# Substitutions in a nanobody designed against RsfS

The target was the ribosomal silencing factor RsfS.

Target sequence: MDYLKKESERRQEEKAQINQIVKRIYAVLDDKQAEDIKVIDISEISVLADYFVIAHGRNVSHIDALVDHVEQKLAEDGVFAKHIEKSTDRGWVLMDYSSVIVHIFSEQDRKFYELERIWADGKRIEDVSAL

Starting nanobody (numbered sequentially): QVQLQESGGGLVQPGGSLRLSCAASGSILRVIAMGWYRQTPGNQRELVATISPGGRTKYADSLKGRFTISRENAENTVYLQMNSLKPEDTAIYYCKYEVLDSRFRRREYWGQGTQVTVSS

Folding the sequences together gives this model.
Amino acid sequence: MDYLKKESERRQEEKAQINQIVKRIYAVLDDKQAEDIKVIDISEISVLADYFVIAHGRNVSHIDALVDHVEQKLAEDGVFAKHIEKSTDRGWVLMDYSSVIVHIFSEQDRKFYELERIWADGKRIEDVSAL
Amino acid sequence: QVQLQESGGGLVQPGGSLRLSCAASGSILRVIAMGWYRQTPGNQRELVATISPGGRTKYADSLKGRFTISRENAENTVYLQMNSLKPEDTAIYYCKYEVLDSRFRRREYWGQGTQVTVSS
């Protein structure tokens, strides 16, 4: 077996796993009516993560529900966040899934921080199903 | 580590103006917000103003446009222009920086505070 071919297959399998995590997060957020879900491939501008998933909820209760459902559904696949952090006003929750970083905002905080503008050099994924 | 240096506080008469500044130094990570808070004895720190790197601002409702926050991104410096000062503006003013660290976690850094006193 050619070493280069075997290494290429391993990298494809790793990327496929990461892509499935992104798809699962997107599906949960979409099913629970998160607003304006954006997926950004940052792998060419960061070695520390591959994707940002950004969305907002209508209010604090909705944001909390989105977080809980993402956690619950990923746990069913044996995937656990390394860290979950909530802002003091509860209008920004970060979920660190290693290669995938999830940001769930209130609409007000999303407009204020404009996090996707900061990473505008990343590649916007327009069709998550094609991952 | 981020270190914050506040300046511009002091004693001023009612109706006067002051300009506070806060410069960040050290290992500057990705800054996602800069702001000013104030605190009177026996009370919690309250928001005065915040500004994002994109220039979006938030102000406490009670300030009625008397205060203006601004920033200099190239220098990691944030300013607070305070006009038409009133005795009730007397407080310790703290700057705050919010940054994302290398694991994209939010970190908050606070300055040491600068006293603003408005009295005759």
């Amino acid at each position: 077996m050619d070493y280069l071919k075997k290494e290429s297959e391993r990298r494809q399998e790793e990327k496929a796993q990461i892509n499935q995590i992104v798809k699962r997060i997107y599906a949960v957020l979409d099913d629970k009516q998160a607003e304006d879900i954006k997926v950004i491939d940052i792998s060419e501008i960061s070695v520390l993560a591959d994707y940002f998933v950004i969305a907002h909820g209508r209010n604090v209760s909705h944001i909390d529900a989105l977080v809980d459902h993402v956690e619950q559904k990923l746990a069913e696949d044996g995937v656990f966040a390394k860290h979950i952090e909530k802002s003091t006003d509860r209008g920004w929750v970060l979920m660190d899934y290693s290669s995938v970083i999830v940001h769930i905002f209130s609409e007000q905080d999303r407009k204020f921080y404009e996090l996707e503008r900061i990473w505008a050099d990343g590649k916007r994924i327009e069709d998550v199903s094609a991952l | 580590q981020v270190q914050l240096q506040e300046s511009g506080g002091g004693l001023v008469q009612p109706g006067g103006s002051l300009r506070l500044s806060c410069a960040a130094s050290g290992s500057i990570l990705r800054v996602i917000a800069m702001g000013w808070y104030r605190q009177t004895p026996g009370n919690q720190r309250e928001l005065v103003a915040t500004i994002s790197p994109g220039g979006r601002t938030k102000y406490a409702d009670s300030l009625k446009g008397r205060f203006t926050i601004s920033r200099e991104n190239a220098e990691n410096t944030v300013y607070l222009q305070m006009n038409s000062l009133k005795p009730e503006d007397t407080a310790i003013y703290y700057c705050k920086y919010e940054v994302l660290d290398s694991r994209f976690r939010r970190r908050e850094y606070w300055g040491q505070g600068t006293q603003v006193t408005v009295s005759s």

All structures and effects on binding described here were predicted by computation rather than measured.

## 1. Variant p.Phe104Met

If p.Phe104Met was made, the nanobody was predicted to bind worse than the starting design, which remained the reference. In CDR3, Phe104 had rested against target Leu48, Ala49, Phe52, Ile101 and Trp119. Methionine retained only Phe52 and Trp119, and neighbouring binder Arg103 lost its salt bridge to target Asp96. A slender, flexible chain apparently filled this hydrophobic site less well than a ring.

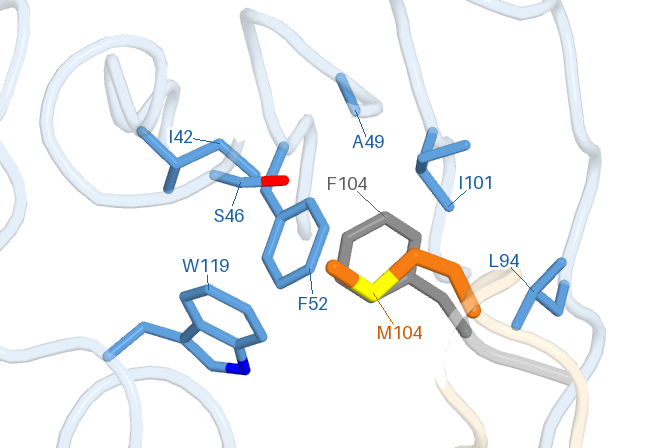
The p.Phe104Met substitution near target Phe52, Ile101 and Trp119, with the old side chain gray, the new one orange and target residues blue. Throughout, dashed lines are the polar contacts of just the one model drawn; the discussion ignores those that don't recur across predictions.

## 2. Variant p.Ile32Glu, p.Ser52Gly

Together, p.Ile32Glu and p.Ser52Gly probably impaired binding in the model and were discarded. Ile32 in CDR1 had lain against target Trp92 and Tyr113, whereas glutamate kept only Tyr113. In CDR2, glycine gave up the hydrogen bond from Ser52 to the backbone of target Phe112. Either the charge beside aromatic rings or the missing hydroxyl could have been responsible.

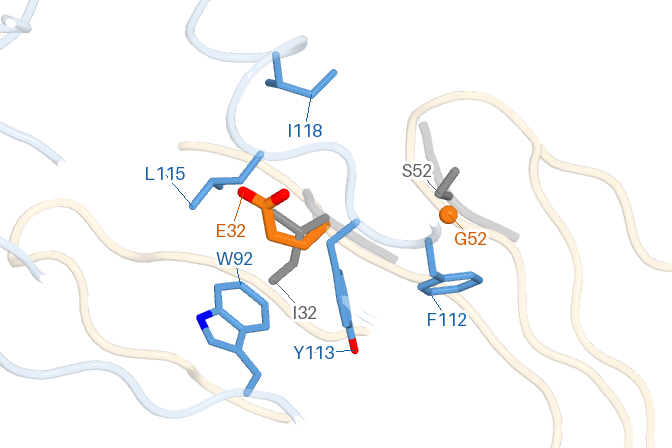
Substitutions p.Ile32Glu and p.Ser52Gly with target Trp92, Phe112 and Tyr113.

## 3. Variant p.Ile32Leu, p.Gly54Val, p.Leu100Phe

With p.Ile32Leu, p.Gly54Val and p.Leu100Phe, predicted affinity stayed about level, and the reference was unchanged. Val54 in CDR2 met target Glu114 and Arg117, which glycine had only grazed. Phe100 in CDR3 reached beyond target Trp92 to Leu94 and Leu115. These gains may have been offset, because Leu32 lost target Tyr113 and binder Lys58 lost its salt bridge to target Asp109.

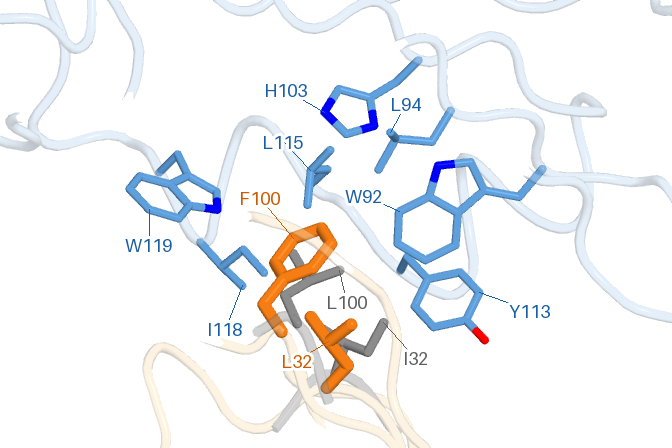
Substitutions p.Leu100Phe and p.Ile32Leu with target Trp92, Leu94, Tyr113 and Leu115.

## 4. Variant p.Pro53Ala, p.Gly54Val, p.Leu100Phe

When p.Pro53Ala, p.Gly54Val and p.Leu100Phe were combined, the nanobody was predicted to bind better, and this variant became the reference. Ala53 in CDR2 touched target Ile118, where proline had made no lasting contact, and Val54 again met target Glu114 and Arg117. Phe100 added target His103, Leu115 and Trp119 to the Trp92 contact of leucine. Broader nonpolar packing plausibly helped, although the last two substitutions had brought no net gain alongside p.Ile32Leu, and none was tested alone.

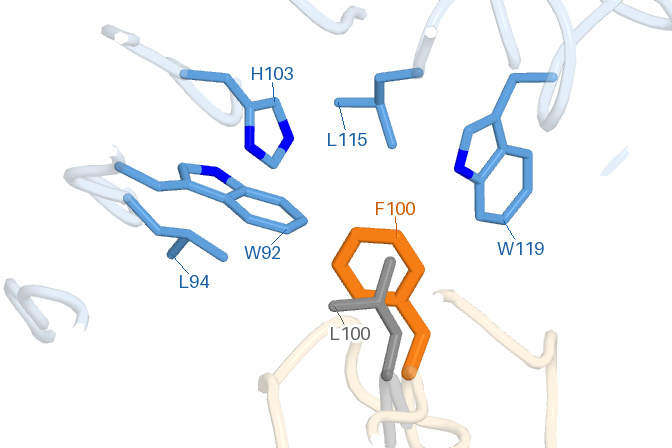
The p.Leu100Phe substitution among target Trp92, His103, Leu115 and Trp119.

## 5. Variant p.Lys58Tyr, p.Arg106Phe

The pair p.Lys58Tyr and p.Arg106Phe probably impaired modelled binding severely and was dropped. Lys58 in CDR2 had paired with target Asp109 and leaned on Phe112, but tyrosine found no stable partner. In CDR3, Phe106 lay against target Arg90 and Trp92, without the salt bridge to Glu85 or the hydrogen bond to the Trp92 backbone that arginine had made. Both substitutions removed a charge pair, and their costs could not be separated.

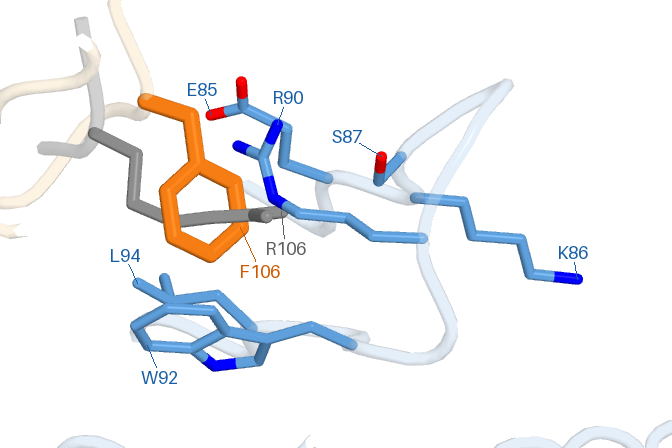
The p.Arg106Phe substitution beside target Glu85, Arg90 and Trp92.

## 6. Variant p.Ile32Leu, p.Arg106Val

On introduction of p.Ile32Leu and p.Arg106Val, predicted affinity increased, and both were carried into a new reference. Leu32 preserved the contacts of isoleucine with target Trp92 and Tyr113. Val106 relinquished target Glu85 and settled against Arg90 and Trp92, while binder Glu98 gained a salt bridge to target Arg90. A small, neutral residue may have suited the vicinity of that arginine, although Leu32 could also have contributed. The Glu85 salt bridge was evidently dispensable, which cast more suspicion on the earlier loss of binder Lys58.

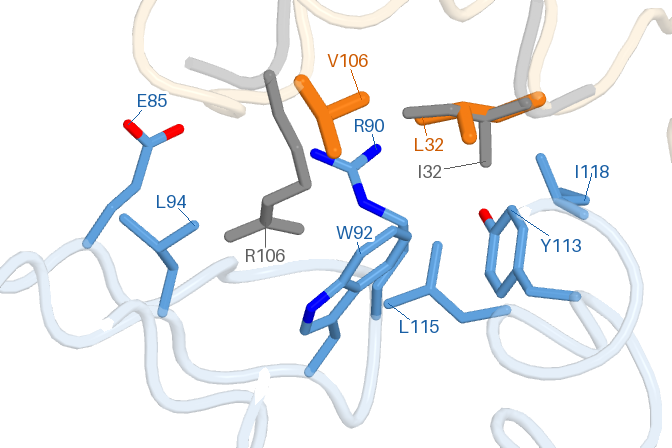
Substitutions p.Arg106Val and p.Ile32Leu with target Glu85, Arg90, Trp92 and Tyr113.

## 7. Variant p.Thr50Ser

If p.Thr50Ser was introduced, weaker binding was expected, so threonine was retained. Both residues at this CDR2 position merely brushed target Phe112, and the direct contacts did not explain the result. Farther away, binder Glu98 and Val106 lost touch with target Arg90, suggesting an indirect effect of removing the methyl group.

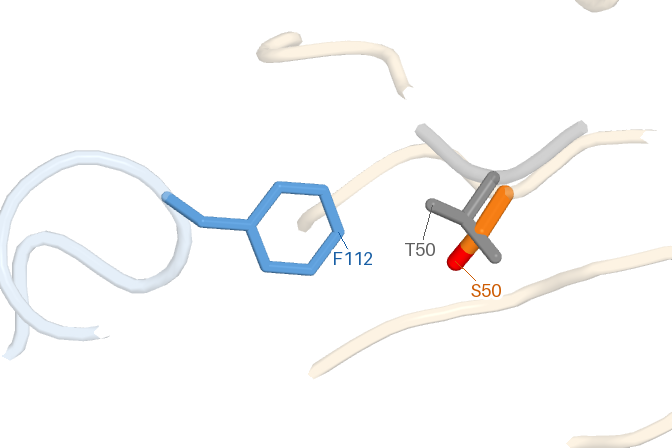
The p.Thr50Ser substitution near target Phe112.

## 8. Variant p.Arg103Ser, p.Val106Tyr

Combining p.Arg103Ser and p.Val106Tyr probably weakened binding in the model, and neither was kept. Arg103 in CDR3 had formed a salt bridge with target Asp96 and hydrogen bonds to the backbone of Leu48 and Ser98. Serine, much shorter, made no consistent contact. Tyr106 retained the packing of valine and added a hydrogen bond to target Arg90, but binder Glu98 lost its salt bridge to that residue. Either change could have been costly.

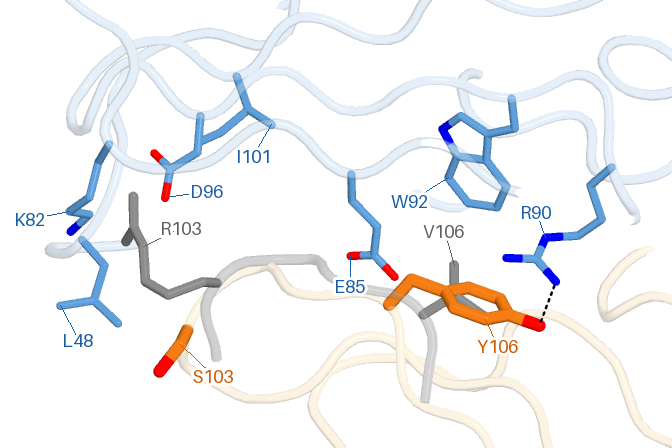
Substitutions p.Val106Tyr and p.Arg103Ser with target Leu48, Arg90, Trp92 and Asp96.

## 9. Variant p.Arg56His, p.Arg103Tyr

In the presence of p.Arg56His and p.Arg103Tyr, computed affinity barely moved, and the reference stood. His56 in CDR2 kept the contacts of arginine with target Phe112 and the Lys111 backbone, while a hydrogen bond replaced the salt bridge to Glu114. Tyr103 exchanged the polar bonds of arginine for packing against target Leu48 and removed a positive charge near target Lys82. Neither arginine appeared indispensable, though opposing effects could have cancelled.

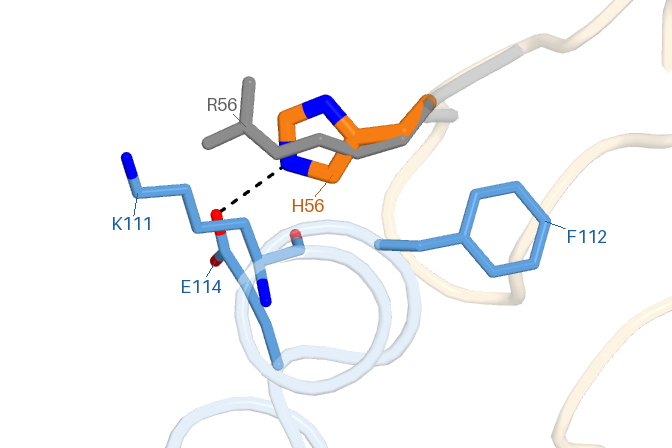
The p.Arg56His substitution beside target Lys111, Phe112 and Glu114.

## 10. Variant p.Leu32Phe, p.Phe104Ser

When p.Leu32Phe and p.Phe104Ser were made, the nanobody was predicted to bind worse, and both were rejected. Phe32 added target Leu115 to the Trp92 and Tyr113 contacts of leucine. Ser104, however, retained none of the packing of phenylalanine, and the nanobody shifted on the target. Vacating the hydrophobic site was the likelier cause, given the earlier result with methionine.

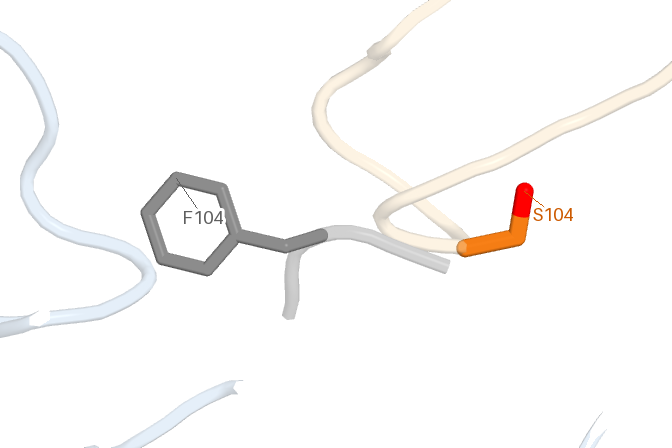
The p.Phe104Ser substitution, with the previous binder laid onto the new pose and no target residue near enough to be drawn.

## 11. Variant p.Ala33Thr, p.Arg56Ser, p.Phe104Leu

The set p.Ala33Thr, p.Arg56Ser and p.Phe104Leu probably impaired binding, as modelled, and was not adopted. Thr33 in CDR1 touched target Tyr113 as well as Phe112. Ser56 stayed against target Phe112 but lost the bonds to Glu114 and the Lys111 backbone. Leu104 kept target Ala49, Phe52 and Trp119 and gained Ser46, while losing Leu48 and Ile101. The missing polar bonds offered one explanation, but the individual effects were unresolved.

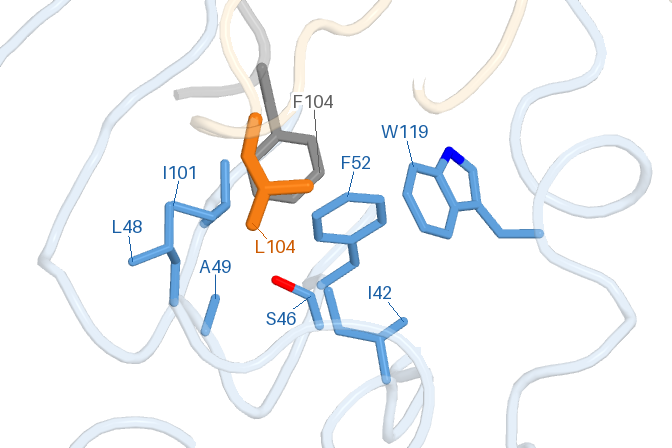
The p.Phe104Leu substitution among target Ser46, Ala49, Phe52 and Trp119.

## 12. Variant p.Phe104Leu, p.Glu108Ser

With p.Phe104Leu and p.Glu108Ser, affinity was expected to stay about the same, leaving the reference in place. Leu104 here held all the target partners of phenylalanine except Phe52. Glu108 in CDR3 had paired with target Arg90 while lying near the like-charged Asp89, so serine removed an attraction and a repulsion together. Leucine thus seemed tolerable, pointing to positions 33 and 56 in the preceding variant.

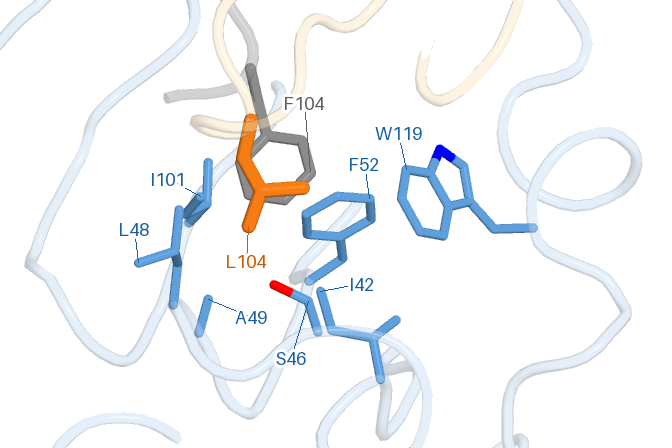
The p.Phe104Leu substitution among target Leu48, Ala49, Ile101 and Trp119.

## 13. Variant p.Ala33Glu, p.Val54Asn, p.Ser102Val

If p.Ala33Glu, p.Val54Asn and p.Ser102Val were made together, predicted binding was far worse, and the variant was discarded. No reliable binding arrangement emerged, so new contacts could not be assigned. In the reference, Ala33 had touched target Phe112, Val54 had met Glu114 and Arg117, and Ser102 in CDR3 had adjoined Leu48. Forcing a larger, charged residue against Phe112 was a plausible but unproven cause.

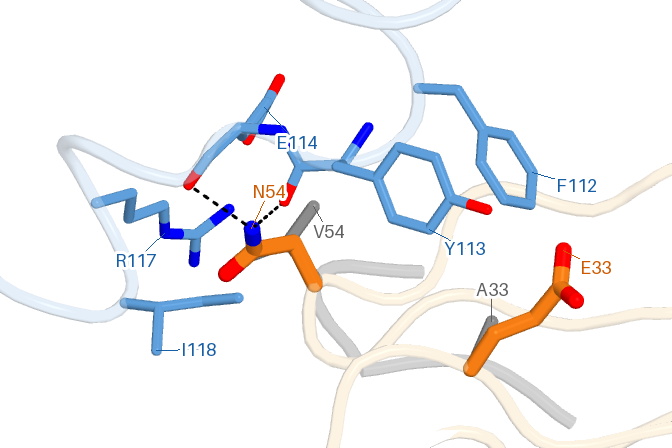
Substitutions p.Val54Asn and p.Ala33Glu with target Phe112, Glu114 and Arg117.

## 14. Variant p.Ala33Gln

On its own, p.Ala33Gln probably impaired modelled binding greatly, and alanine was kept. Glutamine still touched target Phe112, but binder Ser52 lost its hydrogen bond to the backbone of that residue and binder Arg56 no longer rested on it. The longer side chain seemed to disturb the fit of CDR2. A need for a small residue also agreed with the threonine and glutamate variants.

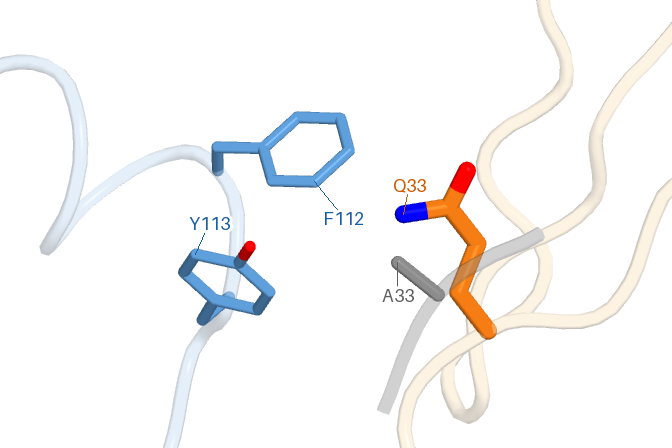
The p.Ala33Gln substitution beside target Phe112 and Tyr113.

## 15. Variant p.Arg56Asn

In the case of p.Arg56Asn, predicted affinity rose, and the variant became the reference. Asparagine maintained the packing against target Phe112 and the hydrogen bond to the Lys111 backbone. It replaced the Glu114 salt bridge with a hydrogen bond and gained another to the Phe112 backbone. A compact amide apparently suited this stretch of target backbone. Histidine, which bonded to Lys111 and Glu114, had appeared tolerated, whereas serine had bonded to neither.

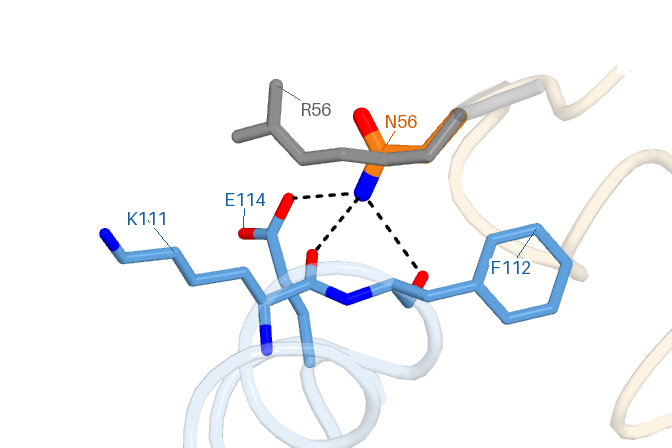
The p.Arg56Asn substitution beside target Lys111, Phe112 and Glu114.

## 16. Variant p.Leu32Lys, p.Ser52Asp, p.Phe104Leu

When p.Leu32Lys, p.Ser52Asp and p.Phe104Leu were introduced, much poorer binding was predicted, and none was retained. The complex could not be modelled with confidence. Because Leu104 had been tolerated once, the new charges were the stronger suspects. Lysine replaced a nonpolar partner of target Trp92 and Tyr113, and aspartate replaced a hydroxyl bonded to the backbone of target Phe112.

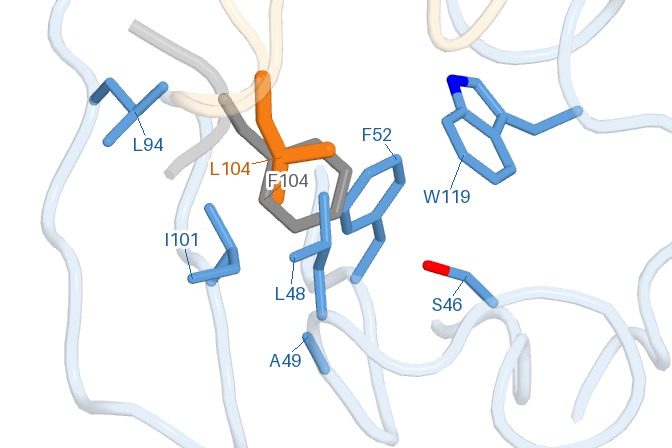
The p.Phe104Leu substitution with target Leu48, Phe52, Ile101 and Trp119.

## 17. Variant p.Glu98Gln, p.Ser102Thr, p.Arg103Ser

The CDR3 substitutions p.Glu98Gln, p.Ser102Thr and p.Arg103Ser probably reduced computed affinity and were set aside. Gln98 kept the hydrogen bond to target Tyr113 but lost the salt bridge to Arg90. Thr102, like serine, scarcely reached target Leu48. Ser103 again lacked the bonds to target Leu48, Asp96 and Ser98, without the packing that tyrosine had supplied. The losses at positions 98 and 103 could both have mattered.

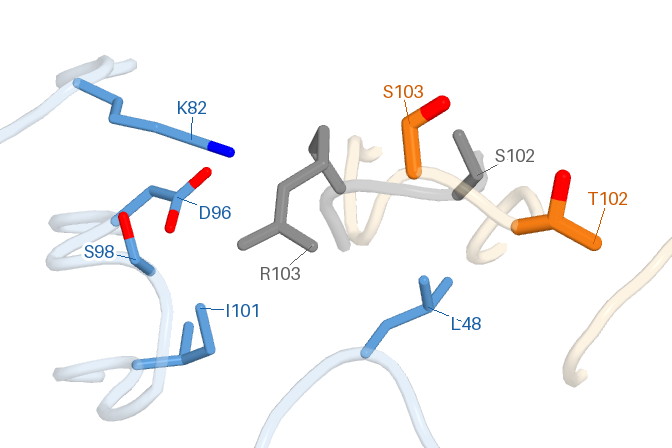
Substitutions p.Arg103Ser and p.Ser102Thr with target Leu48, Asp96 and Ser98.

## 18. Variant p.Val54Met

With p.Val54Met, predicted affinity was essentially unchanged, and valine was retained. Methionine kept the contacts with target Glu114 and Arg117 and extended to Ile118. The position evidently had room for a longer chain, but the added contact brought no clear benefit.

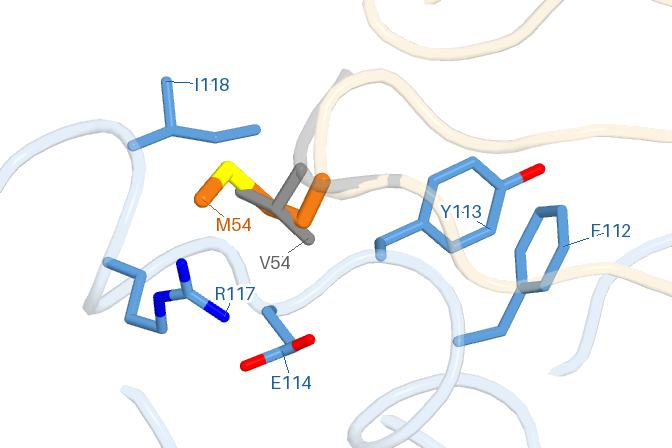
The p.Val54Met substitution beside target Glu114, Arg117 and Ile118.

## Final design and preferences of the target

The best design was variant 15, which carried p.Ile32Leu, p.Pro53Ala, p.Gly54Val, p.Arg56Asn, p.Leu100Phe and p.Arg106Val. It was predicted to bind far better than the starting nanobody, with a confidently modelled interface.

Final sequence: QVQLQESGGGLVQPGGSLRLSCAASGSILRVLAMGWYRQTPGNQRELVATISAVGNTKYADSLKGRFTISRENAENTVYLQMNSLKPEDTAIYYCKYEVFDSRFRVREYWGQGTQVTVSS

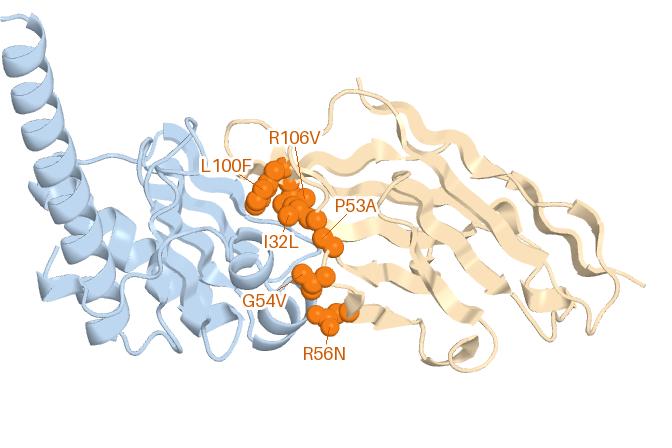
The final complex, with the target pale blue, the binder pale orange and side chains differing from the start shown as orange spheres.

The predictions favored nonpolar cover for the aromatic residues of RsfS. Binder Phe104 occupied the site around target Phe52, Ile101 and Trp119, where leucine could be tolerated but methionine was inferior. Binder Leu32, Phe100 and Val106 surrounded target Trp92, although their benefits were seen only in combinations.

Around target Phe112, the predictions favored compact binder residues: alanine at 33, threonine at 50, and serine at 52 and asparagine at 56 for hydrogen bonds to the backbone. Position 54 accepted valine or methionine. Retaining binder Lys58 opposite target Asp109, Glu98 opposite Arg90 and Arg103 opposite Asp96 also appeared advisable, though tyrosine seemed an alternative at 103. Salt bridges from binder positions 56, 106 and 108 appeared unnecessary.

The predictions argued most clearly against enlarging binder position 33. From combined substitutions, they also disfavored charges at 32 or 52, serine at 56, 103 or 104, and aromatic rings at 58 or 106.